The target is a DUF2004 domain-containing protein from Pseudomonas.

Target sequence: MNHLEEEIDEAIKTLGIDSRKLEAEELTALITALTNTFFKSESNVLDPVELNETNTEHNPNFWKEIQQRIHKKDLTLLAFDSRYSAWEVENPQNLASILGETTGYPFWVTDSNLTLLVHMDDHDCVIWA

Starting minibinder sequence: MSRARALDLLRRFFSYIAEEGLVYSELVRISKVLERAGLTVGELREVAREFLSEEETEEFIRKFREFLRRRNQ

Computed backbone of the complex, before any changes:
């Protein structure tokens, strides 16, 4: 049962944010592209241990700093709860709003050109790839 | 996060805990709900009582306070 996907869908609807949830084939393609771009090898799993080069920081406030830290538009939010789900989000302000209306969970953020990949884990560790 | 949404999310999490037991990710999720909605541990206890026995509620609160202590390093 994917309670996290439902929680995020509800937040997006409540906030009135224009967002598109990726279909299964698109999501698989995105994960493959991300692992080819940022990870040691192509995979269908986003494991932070497998990232090529990283900079890390402990930042419990990252979710509300998104608009100061990420300057790119056309972002994608990815989360995992028994399976991956992903949402296109137009801008960092909308992403911060979604994170502020949902609970704490590990997530990934990338951009449409795959120039950015950032992960926040369950220990408030922010990992920049 | 509005108070109404926060209470709804907390009730969902306690129903999961009552059925399946407490896992670490739920402590993280609950802690962020309290922070984002400005709820107190006392308010959290009151929601927990709706789903858990008095003994289970106090055990949850004890674990949650320890979790918070550990995150403050």
């Amino acid at each position: 049962m994917n309670h996290l996907e439902e929680e995020i869908d509800e937040a997006i609807k409540t906030l009135g944010i224009d967002s598109r949830k990726l279909e299964a084939e698109e999501l698989t393609a995105l994960i493959t592209a991300l692992t080819n771009t940022f990870f040691k090898s192509e995979s269908n799993v986003l494991d932070p241990v497998e990232l090529n080069e990283t900079n890390t920081e402990h930042n419990p406030n990252f979710w509300k700093e998104i608009q100061q830290r990420i300057h790119k538009k056309d972002l994608t939010l990815l989360a995992f709860d028994s399976r991956y789900s992903a949402w296109e989000v137009e801008n960092p302000q909308n992403l911060a709003s979604i994170l502020g209306e949902t609970t704490g969970y590990p997530f990934w953020v990338t951009d449409s050109n795959l120039t950015l990949l950032v992960h926040m884990d369950d220990h408030d560790c922010v990992i920049w790839a | 996060m509005s108070r109404a949404r926060a209470l709804d999310l907390l009730r969902r999490f306690f129903s999961y805990i009552a059925e399946e037991g407490l896992v670490y990710s739920e402590l993280v999720r609950i802690s962020k709900v309290l922070e984002r909605a400005g709820l107190t541990v006392g308010e959290l206890r009151e929601v927990a009582r709706e789903f858990l026995s008095e003994e289970e509620t106090e055990e949850f609160i004890r674990k949650f306070r320890e979790f918070l202590r550990r995150r403050n390093q």

All structures and outcomes described here come from computed predictions of the interface, not from measurements of binding.

## Mutant 1: Leu9Gln/Arg29Lys

In the starting binder, Leu9 on helix 1 rests against target Glu7, while Arg29 on helix 2 forms a salt bridge with that glutamate and touches target Leu4 and Thr103. Replacing both is computed to be strongly unfavorable. No reliable binding mode emerges, so the cause is uncertain, but keeping a positive charge at position 29 is not sufficient here.

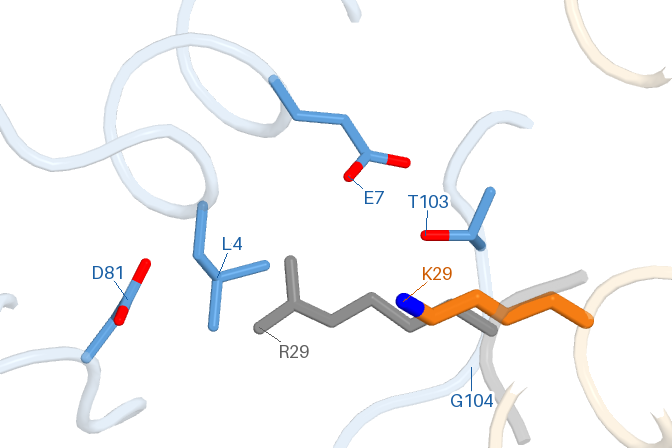
Arg29Lys near target Leu4, Glu7 and Thr103, with the old side chain in gray, the new one in orange and target residues in blue. The close-ups each come from a single predicted structure, whose polar contacts are dashed; the text goes by what most predictions agree on, which may be fewer bonds.

## Mutant 2: Arg29Phe/Lys32Tyr

Aromatic rings replace two basic residues of binder helix 2: Arg29, paired with target Glu7, and Lys32, paired with target Asp124 and lying against target Gly104. The mutant is expected to reduce affinity sharply. It cannot be placed with confidence, perhaps because two salt bridges give way to bulky, uncharged groups.

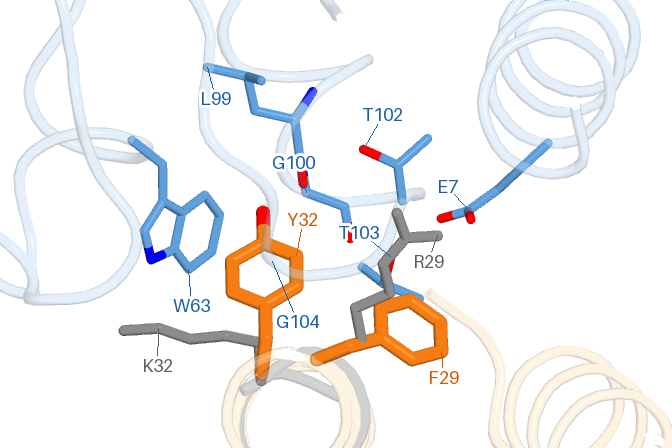
Arg29Phe/Lys32Tyr overlaid on the parent pose, near target Glu7, Trp63, Thr103 and Gly104.

## Mutant 3: Leu9Ile/Ser25Glu

Binder Leu9 contacts target Glu7, whereas Ser25 on helix 2 only grazes target Asp122. This pair of substitutions is computed to be unfavorable. Ile9 merely brushes target Glu101 and Thr103, Glu25 finds no lasting partner, and binder Tyr24 loses its hold on target His123. The β-branched isoleucine may fit less well, and the added acid may be repelled by target Asp122.

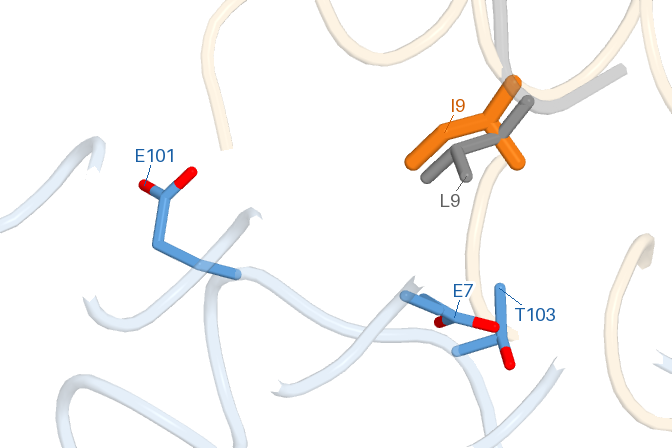
Leu9Ile with target Glu7, Glu101 and Thr103.

## Mutant 4: Tyr16Glu/Arg36Lys

Tyr16 on binder helix 1 touches and hydrogen-bonds to target His3. Arg36 on helix 2 lies against target Trp63 and Gly100 and hydrogen-bonds to the target backbone at Leu99, Thr102 and Thr103. Together the substitutions are expected to enhance affinity greatly, and this mutant becomes the parent sequence.

Glu16 keeps the hydrogen bond, Lys36 reproduces the arginine's contacts, and binder Arg5 gains contact with target Ala11. Lysine's compact ammonium group may suit the cluster of backbone carbonyls better than a broad guanidinium does, although Glu16 could also contribute.

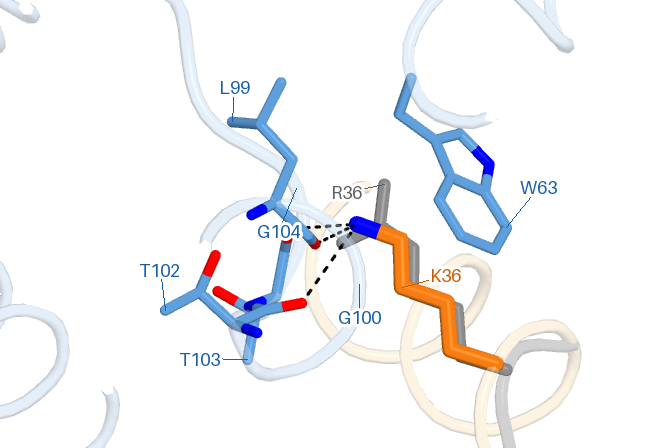
Arg36Lys among target Trp63, Leu99, Gly100, Thr102 and Thr103.

## Mutant 5: Tyr24Lys/Glu35Met

On binder helix 2, Tyr24 touches and hydrogen-bonds to target His123, and Glu35 hydrogen-bonds to target Trp63. Changing them is computed to be highly unfavorable. Lys24 makes no persistent contact, Met35 only leans on the tryptophan, and binder Arg5 stops packing against target Ala11 and Glu101. Either lost hydrogen bond could underlie the decline.

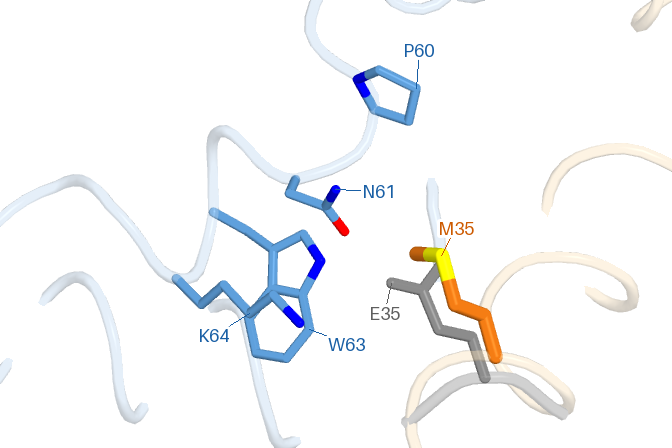
Glu35Met beside target Pro60, Asn61, Trp63 and Lys64.

## Mutant 6: Arg5Glu/Leu9Gln

Arg5 on binder helix 1 forms a salt bridge with target Glu10 and hydrogen-bonds to the target backbone at Glu7 and Glu101. One turn along, Leu9 touches target Glu7. These substitutions are expected to reduce affinity severely. The complex has no dependable geometry, plausibly because the charge reversal puts a carboxylate among the target's glutamates.

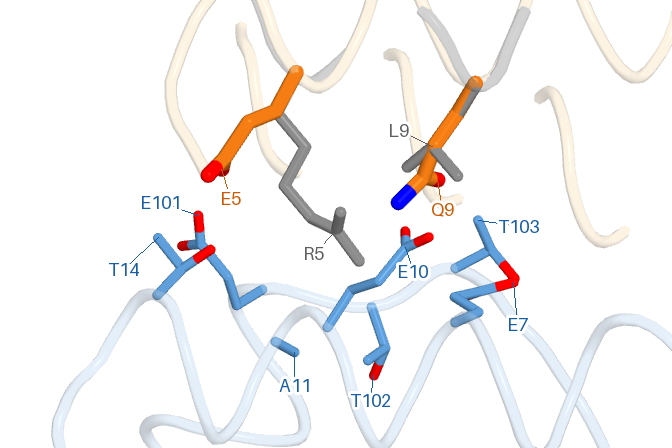
Arg5Glu/Leu9Gln overlaid on the parent pose, near target Glu7, Glu10 and Glu101.

## Mutant 7: Val28Gln/Arg29Gln/Arg71Asn

Binder Val28 sits against target Gly104 and Asp122, and its neighbor Arg29 engages target Glu7 and Thr103. From helix 4, Arg71 pairs with target Asp124 and bonds to the backbone of target Asp122. The triple substitution is computed to be very unfavorable.

Gln28 hydrogen-bonds to target Asp122 and Asp124, and Gln29 to target Met1 and Thr103, but Asn71 scarcely reaches the target, and binder Arg5, Leu9 and Tyr24 lose packing contacts. The new neutral bonds apparently cannot offset the lost salt bridges and packing.

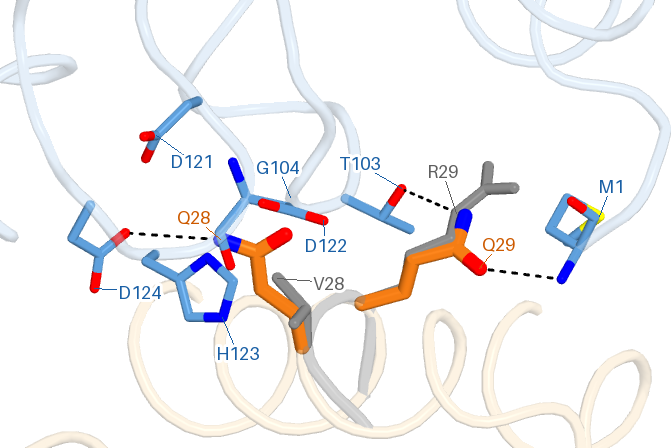
Val28Gln/Arg29Gln with target Met1, Thr103, Asp122 and Asp124.

## Mutant 8: Arg29Met/Arg71Leu

Hydrophobic residues replace the binder arginines that pair with target Glu7 and Asp124. A large reduction in affinity is expected. Met29 rests on target Thr103 and Leu71 on target His123, but both salt bridges vanish, and binder Arg5 and Leu9 let go of target Glu7. Nonpolar contact seems a poor exchange on this acidic surface.

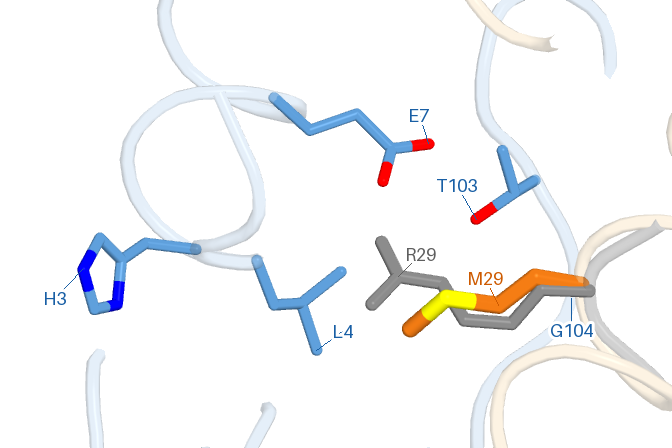
Arg29Met near target Leu4, Glu7 and Thr103.

## Mutant 9: Arg5Tyr/Arg12His/Lys32Arg

Binder Arg5 and Arg12 both form salt bridges with target Glu10, as Lys32 does with target Asp124. This combination is computed to be strongly unfavorable, and no convincing complex results. Removing both positive charges beside target Glu10 is a likely cause, though the conservative Lys32Arg cannot be judged separately.

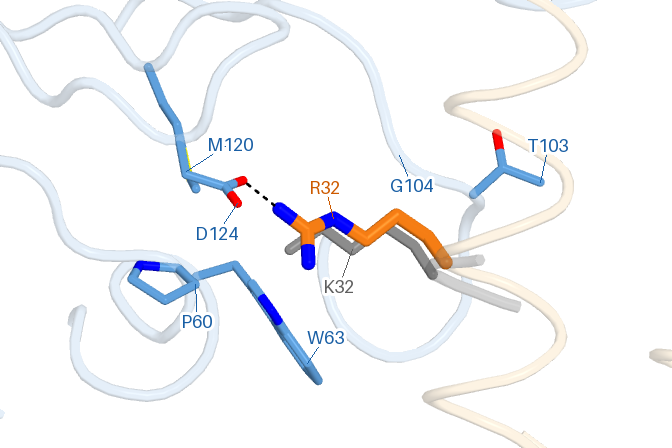
Lys32Arg with target Pro60, Trp63, Gly104 and Asp124.

## Mutant 10: Met1Tyr/Tyr24Arg

The binder's N-terminal Met1 lies against target Glu101 and Thr102, while its Tyr24 holds target His123. Substituting both is expected to reduce affinity substantially. The binder's placement becomes uncertain, leaving no contacts to show which substitution is responsible.

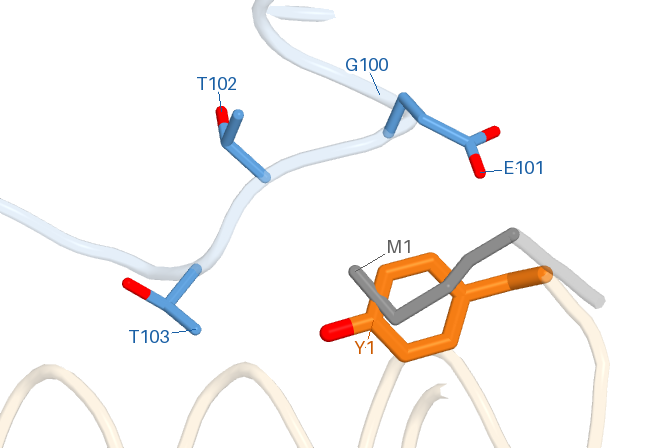
Met1Tyr beside target Gly100, Glu101, Thr102 and Thr103.

## Mutant 11: Arg5Lys/Leu9Lys/Lys32Leu

In the parent sequence, Arg5 links target Glu10 to the target backbone, Leu9 touches target Glu7, and Lys32 pairs with target Asp124. The mutant is computed to be highly unfavorable and lacks a trustworthy pose. Lysine may be unable to span the partners of Arg5, and Leu32 cannot form a salt bridge.

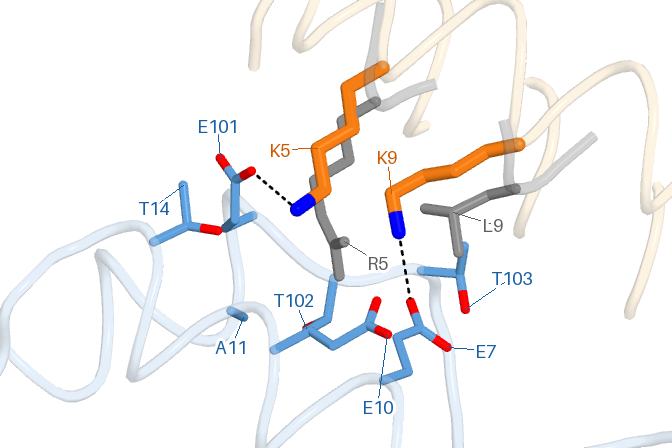
Arg5Lys/Leu9Lys near target Glu7, Glu10 and Glu101.

## Mutant 12: Ser15Ala/Val23Thr/Glu26Tyr

Binder Ser15 on helix 1, Val23 in the following loop and Glu26 on helix 2 all lack stable contact with the target. Their replacement is computed to be favorable, and all three substitutions enter the parent sequence. The new residues make no lasting contact either, so the interface does not explain the gain. Alanine's helix propensity or the removal of a negative charge might help indirectly.

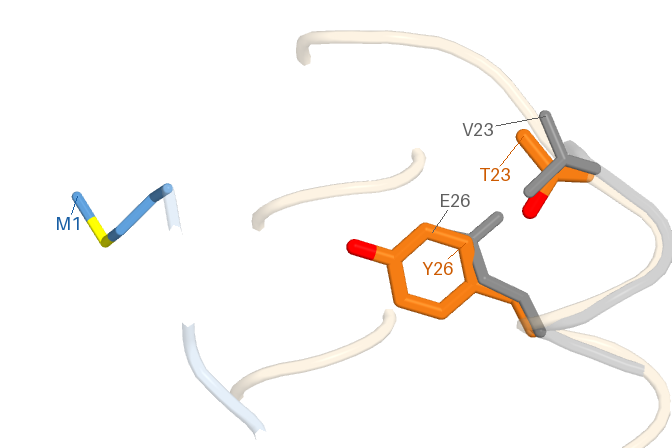
Val23Thr/Glu26Tyr with target Met1.

## Mutant 13: Met1Arg/Lys36His

Binder Met1 contacts target Glu101 and Thr102, and binder Lys36 bonds to the backbone of target Leu99, Thr102 and Thr103. The two substitutions are expected to reduce affinity greatly. No binding mode is well defined. Histidine, shorter and mostly neutral, may serve those carbonyls poorly, although Arg1 may share the cost.

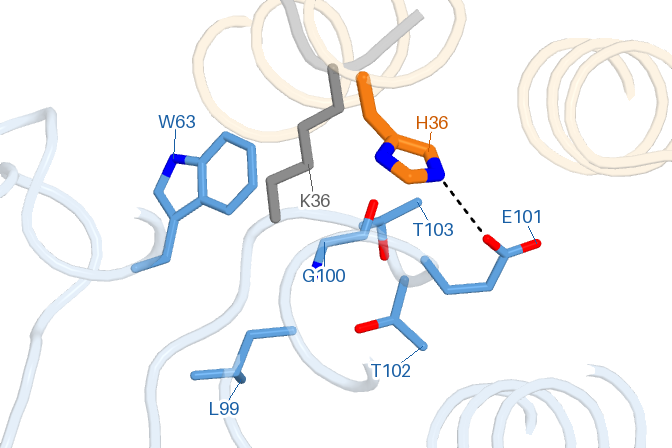
Lys36His among target Trp63, Leu99, Thr102 and Thr103.

## Mutant 14: Arg5His/Arg29Ser

In the current parent sequence, Arg5 forms salt bridges with target Glu10 and Glu101, and Arg29 with target Glu7. Exchanging both arginines is computed to be very unfavorable. His5 keeps only a backbone hydrogen bond to target Glu101, while Ser29 makes one to target Gly104, which binder Val28 no longer touches. The shrunken network at position 5 probably contributes.

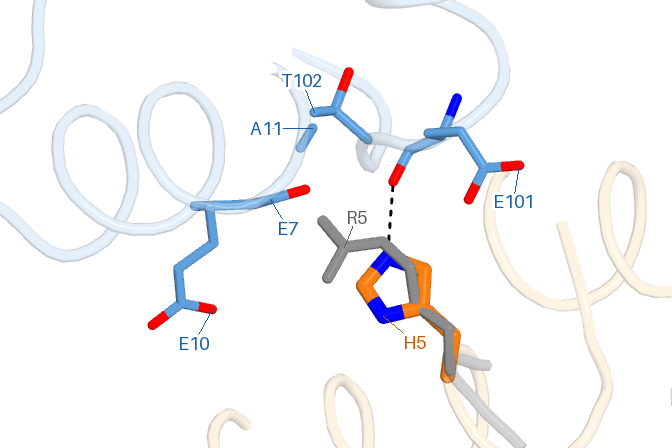
Arg5His with target Glu7, Glu10 and Glu101.

## Mutant 15: Arg3Lys/Lys36Arg

Arg3 on binder helix 1 has no regular target partner, whereas Lys36 sits by target Trp63 and bonds to the target backbone. This mutant, which restores the original residue at position 36, is expected to reduce affinity sharply.

Lys3 stays uninvolved and Arg36 makes the same contacts as the lysine. Binder Lys32 loses a backbone hydrogen bond to target Pro60, while binder Tyr24 gains contact with target Asp122. Taken with mutant 4, this suggests a preference for lysine at position 36, though neither mutant isolates it.

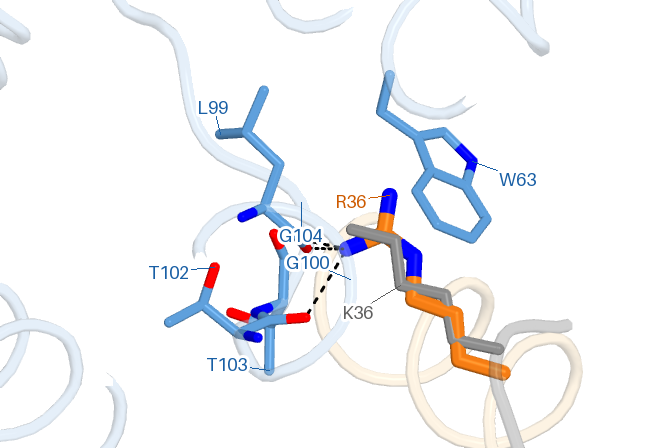
Lys36Arg near target Trp63, Leu99, Thr102 and Thr103.

## Mutant 16: Arg5Leu/Leu9Ala

Binder Arg5 engages target Glu7, Glu10 and Glu101, with binder Leu9 resting on the first of these. The smaller, nonpolar pair is computed to be strongly unfavorable. Leu5 and Ala9 only skim the target, and binder Arg12 switches from target Glu10 to Glu7. Helix 1 appears to lose much of its anchorage.

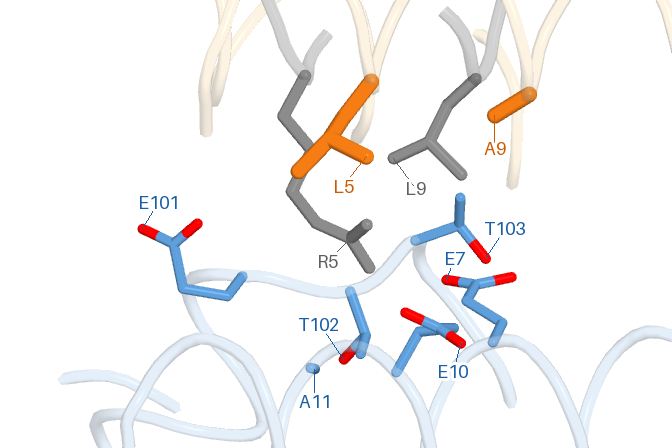
Arg5Leu/Leu9Ala with target Glu7, Glu10, Glu101 and Thr103.

## Mutant 17: Met1His/Tyr24Asn

Polar residues replace binder Met1, which meets target Glu101 and Thr102, and binder Tyr24, the partner of target His123. Affinity is expected to be much reduced. The modelled complex is too uncertain to interpret, but asparagine may lack the reach and ring surface that tyrosine offers the histidine.

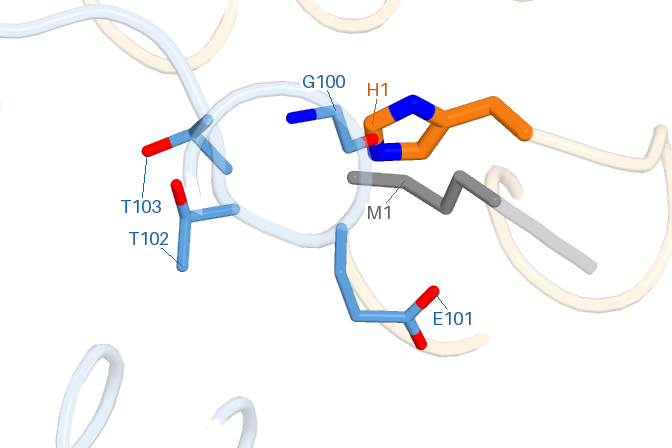
Met1His beside target Gly100, Glu101, Thr102 and Thr103.

## Mutant 18: Phe13Gln/Arg29Asn

Phe13 on binder helix 1 and Arg29 on helix 2 both lie against target Thr103, and the arginine also pairs with target Glu7. The substitutions are expected to enhance affinity, and both are retained.

Gln13 hardly contacts target Thr103, but Asn29 touches it and hydrogen-bonds to both it and the backbone of target Gly104. Binder Leu9 now reaches that threonine, and binder Met1 gains a backbone hydrogen bond to target Glu101. Against this, binder Arg5 loses its salt bridge to target Glu101, binder Glu16 releases target His3, and binder Asp8 approaches the like-charged target Glu10. Smaller side chains may let the helices settle more closely around the target loop, outweighing these costs.

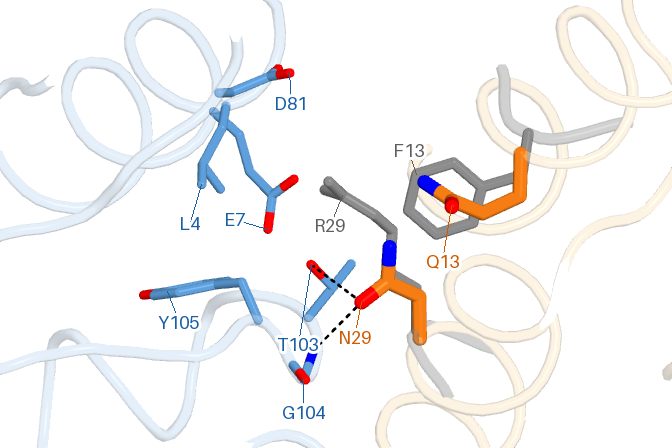
Phe13Gln/Arg29Asn near target Glu7, Thr103, Gly104 and Tyr105.

## The resulting design and the target's preferences

Mutant 18 is the best design overall and is computed to be far more favorable than the starting binder. It carries Phe13Gln/Ser15Ala/Tyr16Glu/Val23Thr/Glu26Tyr/Arg29Asn/Arg36Lys.

Final sequence: MSRARALDLLRRQFAEIAEEGLTYSYLVNISKVLEKAGLTVGELREVAREFLSEEETEEFIRKFREFLRRRNQ

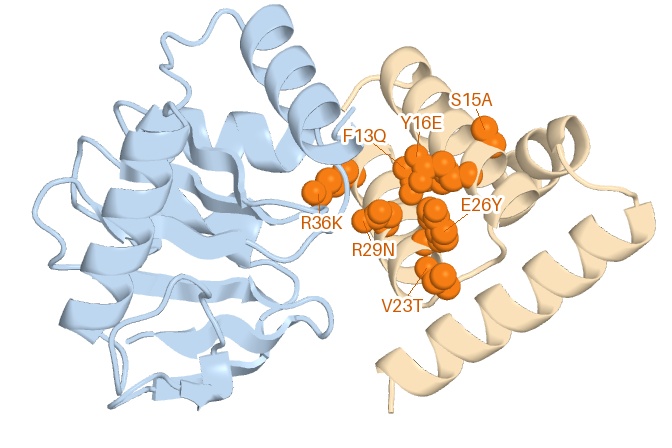
The final complex, with the target in pale blue, the binder in pale orange and side chains that differ from the start as orange spheres.

The predictions favor a binder that surrounds the target loop at Thr103 and meets the acidic patches on either side with positive charge. Binder Arg5 and Arg12 serve target Glu10, while binder Lys32 and Arg71 serve target Asp124. Between them, the target backbone appears best matched by lysine at binder position 36 and by asparagine at 29, the latter accompanied by Gln13. Binder Met1, Leu9, Val28 and Val33 supply nonpolar packing, and Tyr24 offers both a ring and a hydrogen bond to target His123.

The predictions disfavor every mutant that replaces binder Met1, Arg5, Leu9, Tyr24, Lys32 or Arg71, as well as those putting histidine or arginine in place of Lys36. Because substitutions always come in groups, these preferences remain inferences. They suggest that matching charge is not enough, and that side-chain length and hydrogen-bond geometry must also suit each site.